Engineer: The target is the peptidase C39 domain of LktB, the leukotoxin translocation ATP-binding protein of Mannheimia haemolytica.

Target sequence: MEANHQRNDLGLVALTMLAQYHNISLNPEEIKHKFDLDGKGLSLTSWLLAAKSLALKAKHIKKEISRLHLVNLPALVWQDNGKHFLLVKVDTDNNRYLTYNLEQDAPQILSQDEFEACYQGQLILV

Starting nanobody: QVQLQESGGGLVQAGGSLRLSCTTSGFTSDLYVVSWFRQAPGEEREFVGAIILSNGRTYYADSVKGRFTISRDNAKNTFYLQMNSLKTEDTAVYYCAAMNILRAFPGDPDDYQYWGQGTQVTVSS

Predicted complex (target, then binder):
């Protein structure tokens, strides 16, 4: 995967990584040109349309923390402030969450308290 | 198909150094982590360290931090584990393994998709 040079649209970064996870190549500049209508990054609606254009079956849902162990992962945790991250695995035995920090481009393990502090209840399942 | 093969194991004195190699092929993207695990007789496989292919970030178990270094030779698709200041407790079969970075925790061997066959490291006192 070529790096997102600006990393200022975490939704686009997430789409690129999730597409590659599902063996789908994309050109981030083409996606940005077609779907980033105001230049401020992909909206939720535009993200879902972009995913559909790539034949990714994406669904936006709201899900309580207590039920996150039931969803198919990896998934995009959608944040209203644009600071999205990926949820990779829920470790219920140790009360911790494996995430991928899109800003830092690195995996991150969050404690229960840390995850509760940032999770707003929205996911995109792919 | 991703394939990995370790080499470079052997006998070394405590306090010495050894470099292991993991030769890889078949990666179809850079969204993988390559990790070293080790297994002493009668023990479960233990995470040693990891490197993320896309950005080169490395991670190490506390027991080896500061003594072991992971690096990559992109031209040869080879990953190295440089082991310095070796202790008898480092004696083990060392394995390299790989999985997609979005699959699971890097430290859990049960989730890794691809494994080498292992190379023996013996540290004598």
């Amino acid at each position: 995967m070529e790096a997102n040079h600006q990393r200022n649209d975490l939704g686009l970064v997430a789409l690129t990584m999730l597409a590659q996870y599902h063996n789908i190549s994309l050109n981030p500049e083409e996606i940005k040109h077609k779907f980033d209508l105001d230049g401020k990054g992909l909206s939720l609606t535009s993200w879902l349309l972009a995913a559909k254009s790539l034949a990714l079956k994406a669904k936006h849902i709201k899900k309580e923390i207590s039920r996150l162990h039931l969803v198919n992962l990896p998934a995009l945790v959608w944040q209203d402030n644009g600071k999205h991250f990926l949820l990779v695995k829920v470790d219920t035995d140790n009360n911790r969450y494996l995430t991928y920090n899109l800003e830092q481009d690195a995996p991150q393990i969050l404690s229960q308290d840390e995850f509760e502090a940032c999770y707003q209840g929205q996911l995109i399942l792919v | 198909q991703v394939q990995l093969q370790e080499s470079g194991g052997g006998l070394v004195q405590a306090g010495g150094s050894l470099r292991l190699s993991c030769t890889t092929s078949g990666f179809t993207s850079d969204l993988y982590v390559v990790s070293w695990f080790r297994q002493a007789p009668g023990e479960e496989r233990e995470f040693v360290g990891a490197i993320i292919l896309s950005n080169g970030r490395t991670y190490y178990a506390d027991s080896v931090k500061g003594r072991f270094t992971i690096s990559r030779d992109n031209a040869k698709n080879t990953f190295y584990l440089q082991m310095n200041s070796l202790k008898t407790e480092d004696t083990a079969v060392y394995y390299c393994a790989a999985m997609n970075i979005l699959r699971a925790f890097p430290g859990d061997p049960d989730d890794y998709q691809y494994w080498g066959q292992g190379t023996q490291v013996t540290v004598s006192s």

Analyst: All structures and binding outcomes here are predicted, not measured.

Engineer: Numbering sequentially along each chain, what do the binder mutations Y59H, A104F and F105I do?

Analyst: The variant ranks far worse than the start, which remains the parent. Binder F105 in CDR3 originally lies against target strand residues K89, D91, R96, L98 and I109. Isoleucine may cover them poorly, or F104 may crowd the site, but no reliable pose emerges to tell.

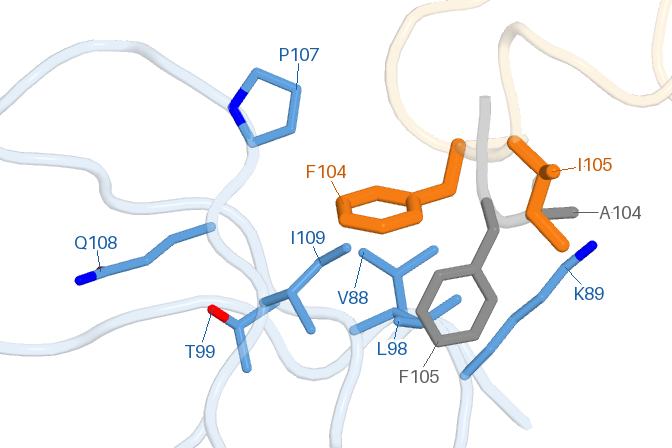
A104F and F105I near target V88, K89, L98 and I109, with old side chains gray, new ones orange and target residues blue. Only one of the repeated predictions is pictured each time, with dashes for its possible hydrogen bonds; the text follows the consensus of the predictions, so the two can differ.

Engineer: What about D30S, R103K and F105W?

Analyst: The ranking is about level, so the parent stays. Binder S30 gains a hydrogen bond to target E2, and K103 remains peripheral. W105 keeps target L98 and I109 but lets go of K89, D91 and R96, so gains and losses may cancel.

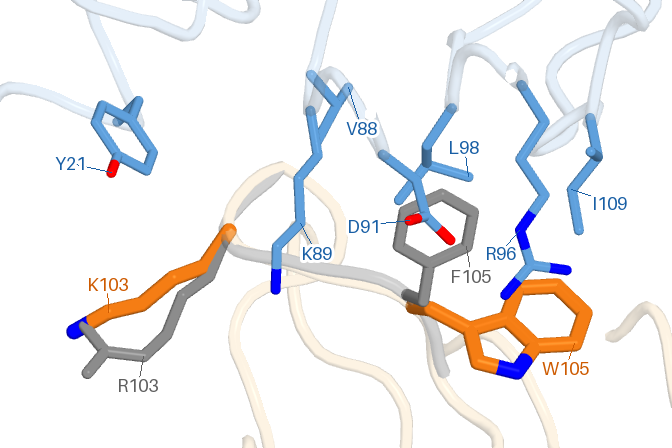
F105W and R103K near target Y21, K89, L98 and I109.

Engineer: And R57Q, I101F and L102Y?

Analyst: That step is computed to be strongly unfavorable, and its pose is uncertain. In the parent, R57 hydrogen-bonds to the target backbone at Q104 and D105, I101 touches target Y100, and L102 nestles among target M17, Y21, P74, L86 and Y100. Two added rings may overfill this largely hydrophobic area, though losing the arginine could also matter.

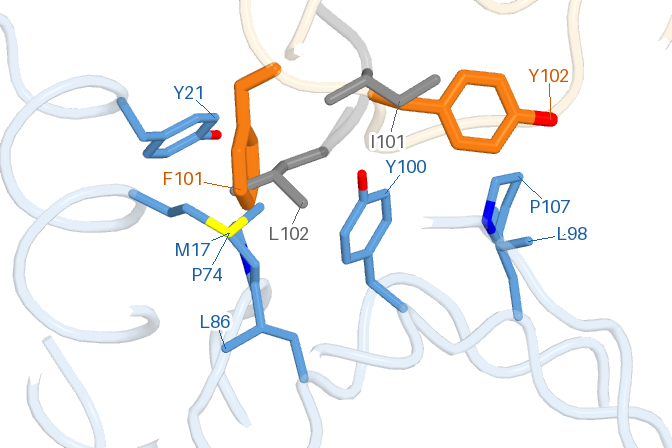
L102Y and I101F near target M17, Y21, L86 and Y100.

Engineer: How do S29L, L102S and A104Q fare?

Analyst: They rank far worse, with no dependable placement of the binder. Its positions 29 and 104 only graze the target in the parent, so I suspect L102S: a small polar serine cannot replace leucine's hydrophobic packing.

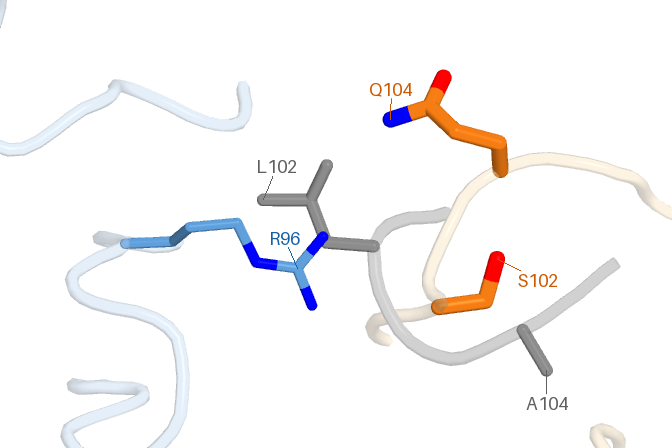
L102S and A104Q with target R96, the old binder overlaid on the new pose.

Engineer: Suppose L31W, R57Y and L102Y come together.

Analyst: This also ranks far worse, and the new contacts cannot be trusted. The mutations replace binder L31, which rests on target helix residues M17 and Q20, along with R57's hydrogen-bonding group and the well-surrounded L102. None can be blamed individually.

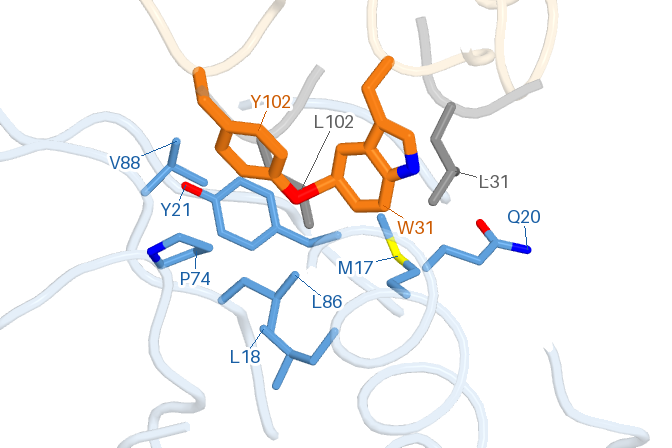
L102Y and L31W near target M17, Q20, Y21 and P74.

Engineer: What does I52H do alone?

Analyst: It ranks worse. This CDR2 position still touches target P107, but binder N55 loses its hydrogen bonds to target D105, and R57 loses its bond to the target Q104 backbone. In this parent, histidine seems to unsettle its polar neighbors.

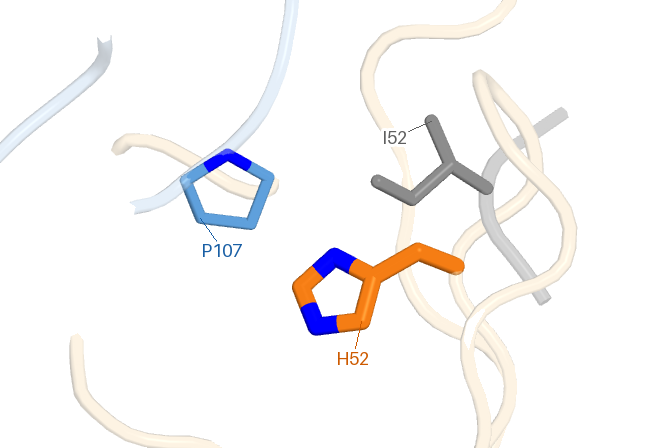
I52H beside target P107.

Engineer: And L31W alone?

Analyst: It makes little difference and is not kept. Tryptophan lies against target T16 and M17, while binder T28 and Y32 take over Q20 through hydrogen bonds. CDR2 both gains and loses bonds. This tolerance points to R57Y or L102Y as the likelier problem in the earlier combination.

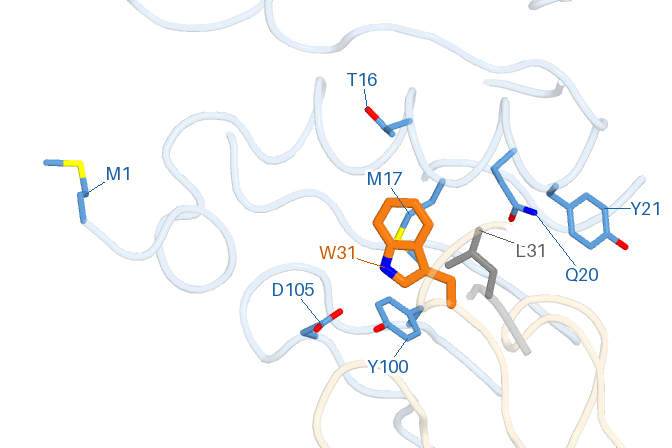
L31W near target T16, M17 and Q20.

Engineer: What happens with D30N, A104G and F105W?

Analyst: The step is computed to be favorable and gives the new parent. W105 covers the same target residues as phenylalanine did, and binder P106 now meets target L98. N30 has no lasting contact and G104 only brushes the surface. Removing a charge or freeing the CDR3 backbone might help, but this step cannot separate the effects.

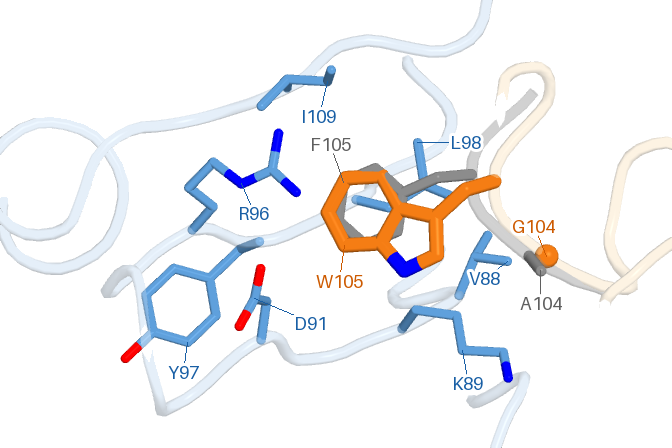
F105W and A104G near target K89, R96, L98 and I109.

Engineer: From there, what about L31Y, L102Y and R103I?

Analyst: They rank worse. Binder Y31 adds target T16, Y102 reaches L18 and hydrogen-bonds to the P74 backbone, and I103 meets Y21. However, the binder shifts, and its W105 loses target D91 and R96. Accommodating a larger residue at 102 may cost packing elsewhere.

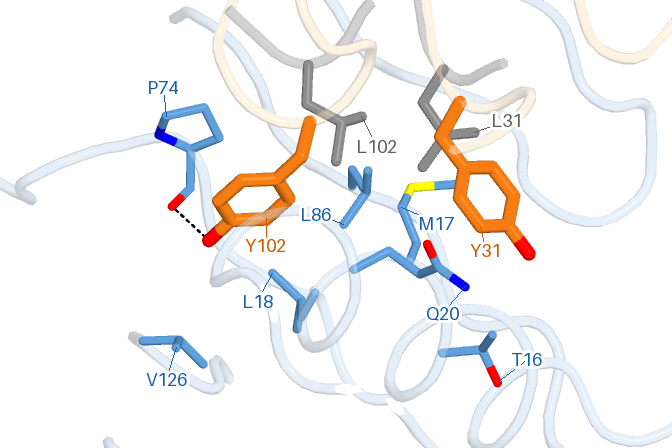
L102Y and L31Y near target T16, M17, L18 and P74.

Engineer: And L102I, G104E and W105F?

Analyst: That variant ranks far worse. Binder E104 forms a salt bridge with target K89, and F105 packs broadly, but the pose moves. I102 leaves target M17, Y21, P74 and L86, while binder L31 comes off the helix. A new charge pair apparently cannot make up for that lost packing.

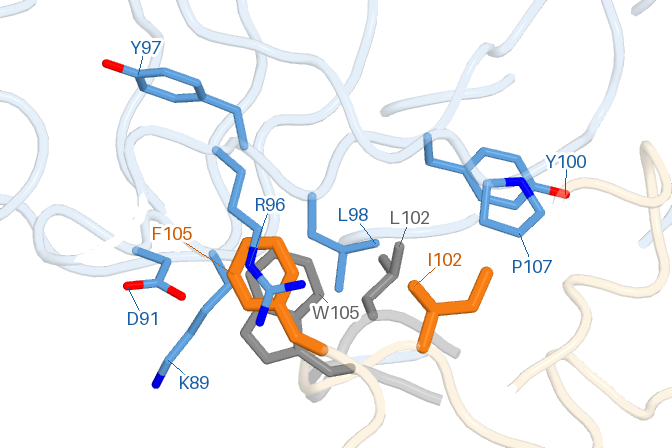
W105F and L102I near target K89, L98, Y100 and P107.

Engineer: How about S54D, I101N and L102M?

Analyst: They are computed to be strongly unfavorable, leaving no credible pose. Binder S54 sits near target D105, so aspartate could be repelled. Asparagine puts a polar group where I101 meets the ring of target Y100, and methionine may fit less snugly than leucine.

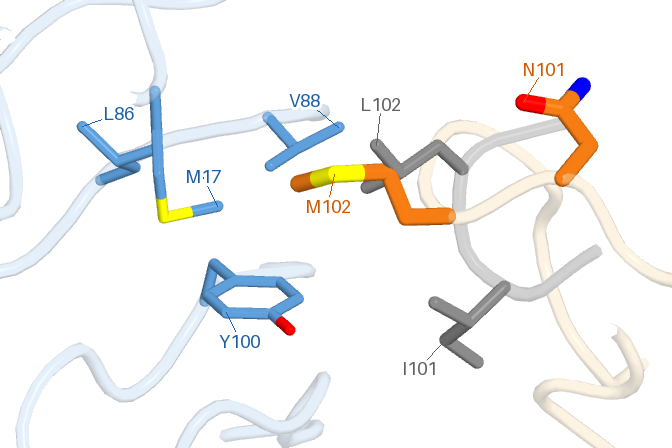
L102M and I101N near target M17, L86 and Y100, the old binder overlaid on the new pose.

Engineer: What comes of L31I, M99G and W105Y?

Analyst: The design ranks far worse. Binder I31 loses the helix, Y105 gives up target D91 and R96, and binder D111 loses its salt bridge to K89, despite new CDR1 contacts elsewhere. Position 99 has no stable target contact either way, so glycine could act through loop shape.

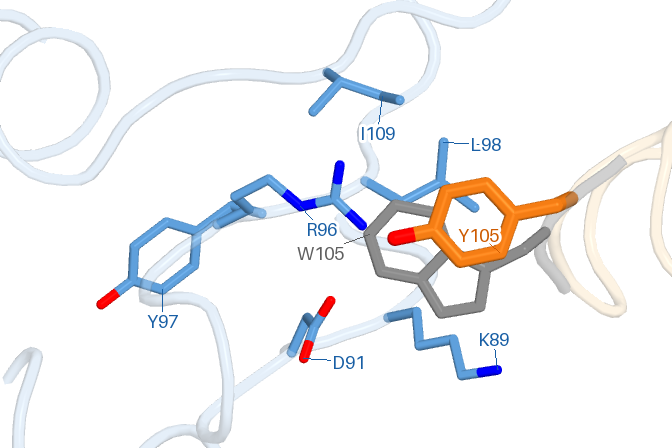
W105Y near target K89, D91, R96 and L98.

Engineer: What if W105F is the only mutation?

Analyst: It ranks slightly better and is carried forward. Phenylalanine covers the same strand patch, although binder P106 loses target L98, so the contacts do not explain the gain. Since the smaller ring suffices, the earlier improvement appears to come from D30N, A104G or both.

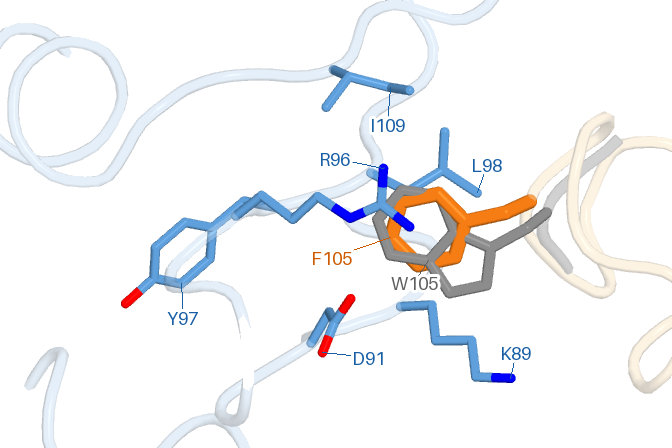
W105F near target K89, R96, L98 and I109.

Engineer: And L31N?

Analyst: The ranking is essentially unchanged, and the parent stays. Asparagine keeps target M17, while binder T28, S29 and Y32 pick up Q20. Binder N55 loses a hydrogen bond to target D105, perhaps offsetting those gains.

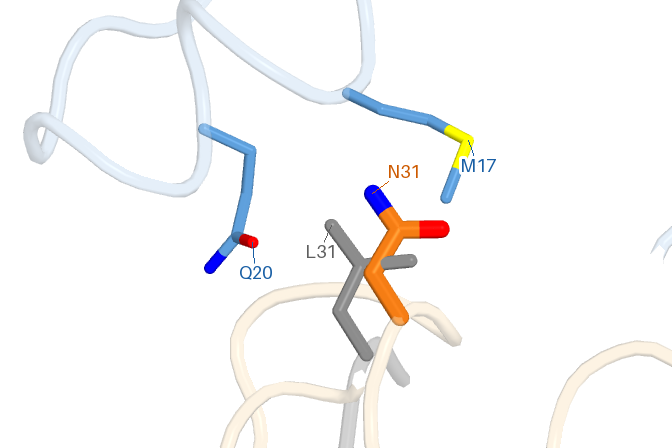
L31N beside target M17 and Q20.

Engineer: How do L31I, R103G and F105W compare?

Analyst: They rank far worse. W105 retains the strand patch, but I31 again disengages, binder N100 loses target Y21, and I101 loses target Y100. Glycine at 103 may loosen CDR3, or isoleucine, branched close to its backbone, may sit poorly against the helix.

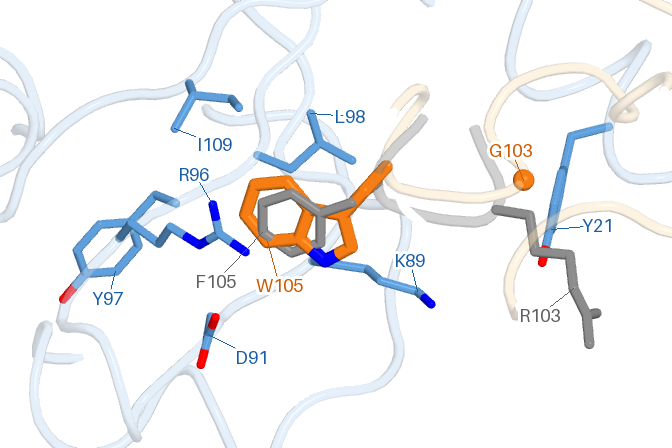
F105W and R103G near target Y21, K89 and L98.

Engineer: What about L31N, I52H and P106I?

Analyst: Together they are computed to be slightly favorable, and this becomes the parent. N31 touches target M17 and hydrogen-bonds to Q20, while H52 moves from target P107 to the Y100 ring. Binder S54 bonds to target D105, and Y59 settles on P107, which I106 only skims. Alone, in earlier parents, L31N is neutral and I52H unfavorable, so context or P106I may account for the gain.

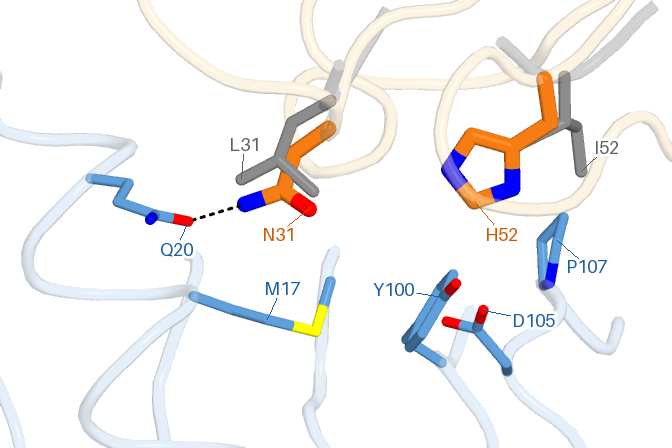
L31N and I52H near target M17, Q20, Y100 and P107.

Engineer: And S29N, H52R and S54R?

Analyst: They rank about the same and are not adopted. Both arginines hydrogen-bond to target Y100 and engage D105, R52 at its backbone and R54 by a salt bridge. Yet binder N55 loses D105 and R57 loses target Q104, suggesting an even trade of polar contacts.

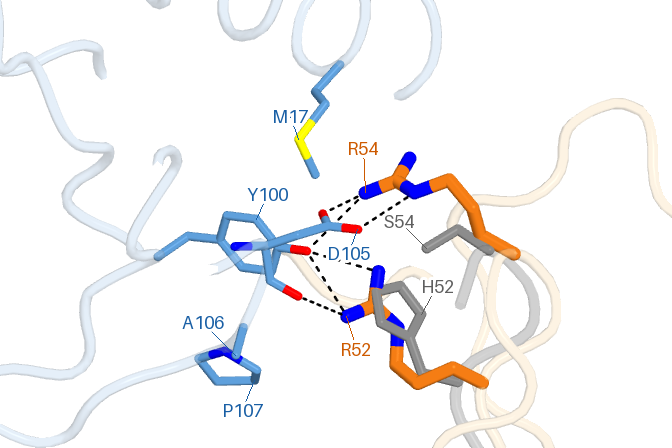
H52R and S54R near target Y100, D105 and P107.

Engineer: What does S29N do by itself?

Analyst: It is computed to be roughly neutral, so serine stays. Either residue rests on target Q20. Binder S54 and N55 gain contact with target M1, while R57 and Y59 lose their packing against A106 and P107.

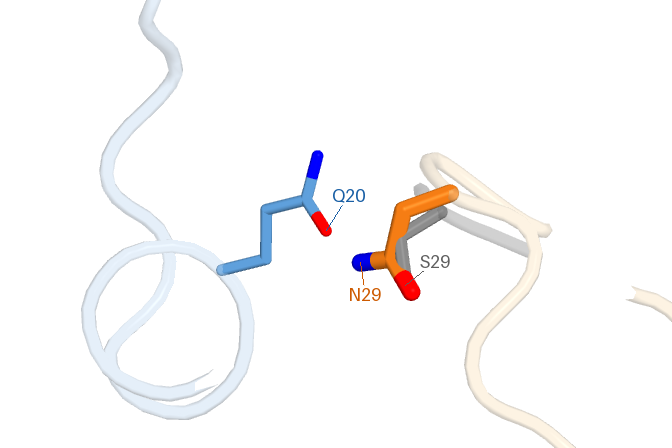
S29N beside target Q20.

Engineer: Which design ranks best overall?

Analyst: The one carrying D30N, L31N, I52H, A104G and P106I. It ranks far better than the start, and its interface is predicted with confidence.

Its sequence: QVQLQESGGGLVQAGGSLRLSCTTSGFTSNNYVVSWFRQAPGEEREFVGAIHLSNGRTYYADSVKGRFTISRDNAKNTFYLQMNSLKTEDTAVYYCAAMNILRGFIGDPDDYQYWGQGTQVTVSS

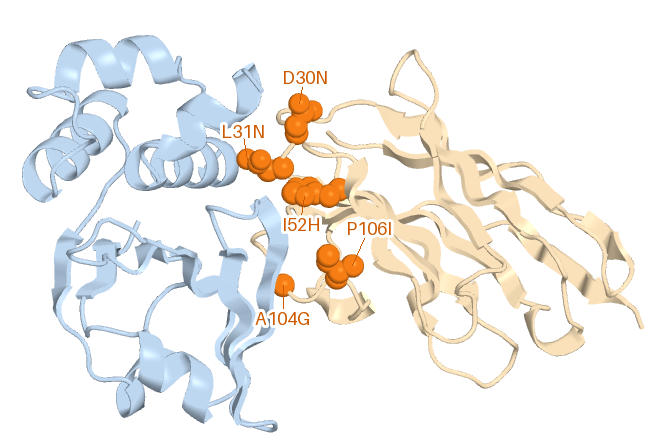
The final complex, with the target pale blue, the binder pale orange and side chains that differ from the start as orange spheres.

Engineer: So what does this target want from a binder?

Analyst: The predictions favor a hydrophobic CDR3 core: leucine at 102 among target M17, Y21, P74, L86 and Y100, isoleucine at 101 against Y100 and P107, and phenylalanine at 105 across the strands, with tryptophan close behind. Alongside, binder N100 meets target Y21, the acidic D111 pairs with target K89, and position 104 stays small.

Around that core, they favor polar side chains: binder N31 bonding to target Q20, and S54, N55 and R57 bonding to target D105 or the Q104 backbone. The rings of binder H52 and Y59 add packing against target Y100 and P107.

They argue against replacing binder L102 or I101, enlarging 104, or putting isoleucine at 31. Every such variant ranks worse, although each carries other mutations too. Above all, they disfavor adding contacts at the cost of the binder's modelled hold on both the helix and the strands.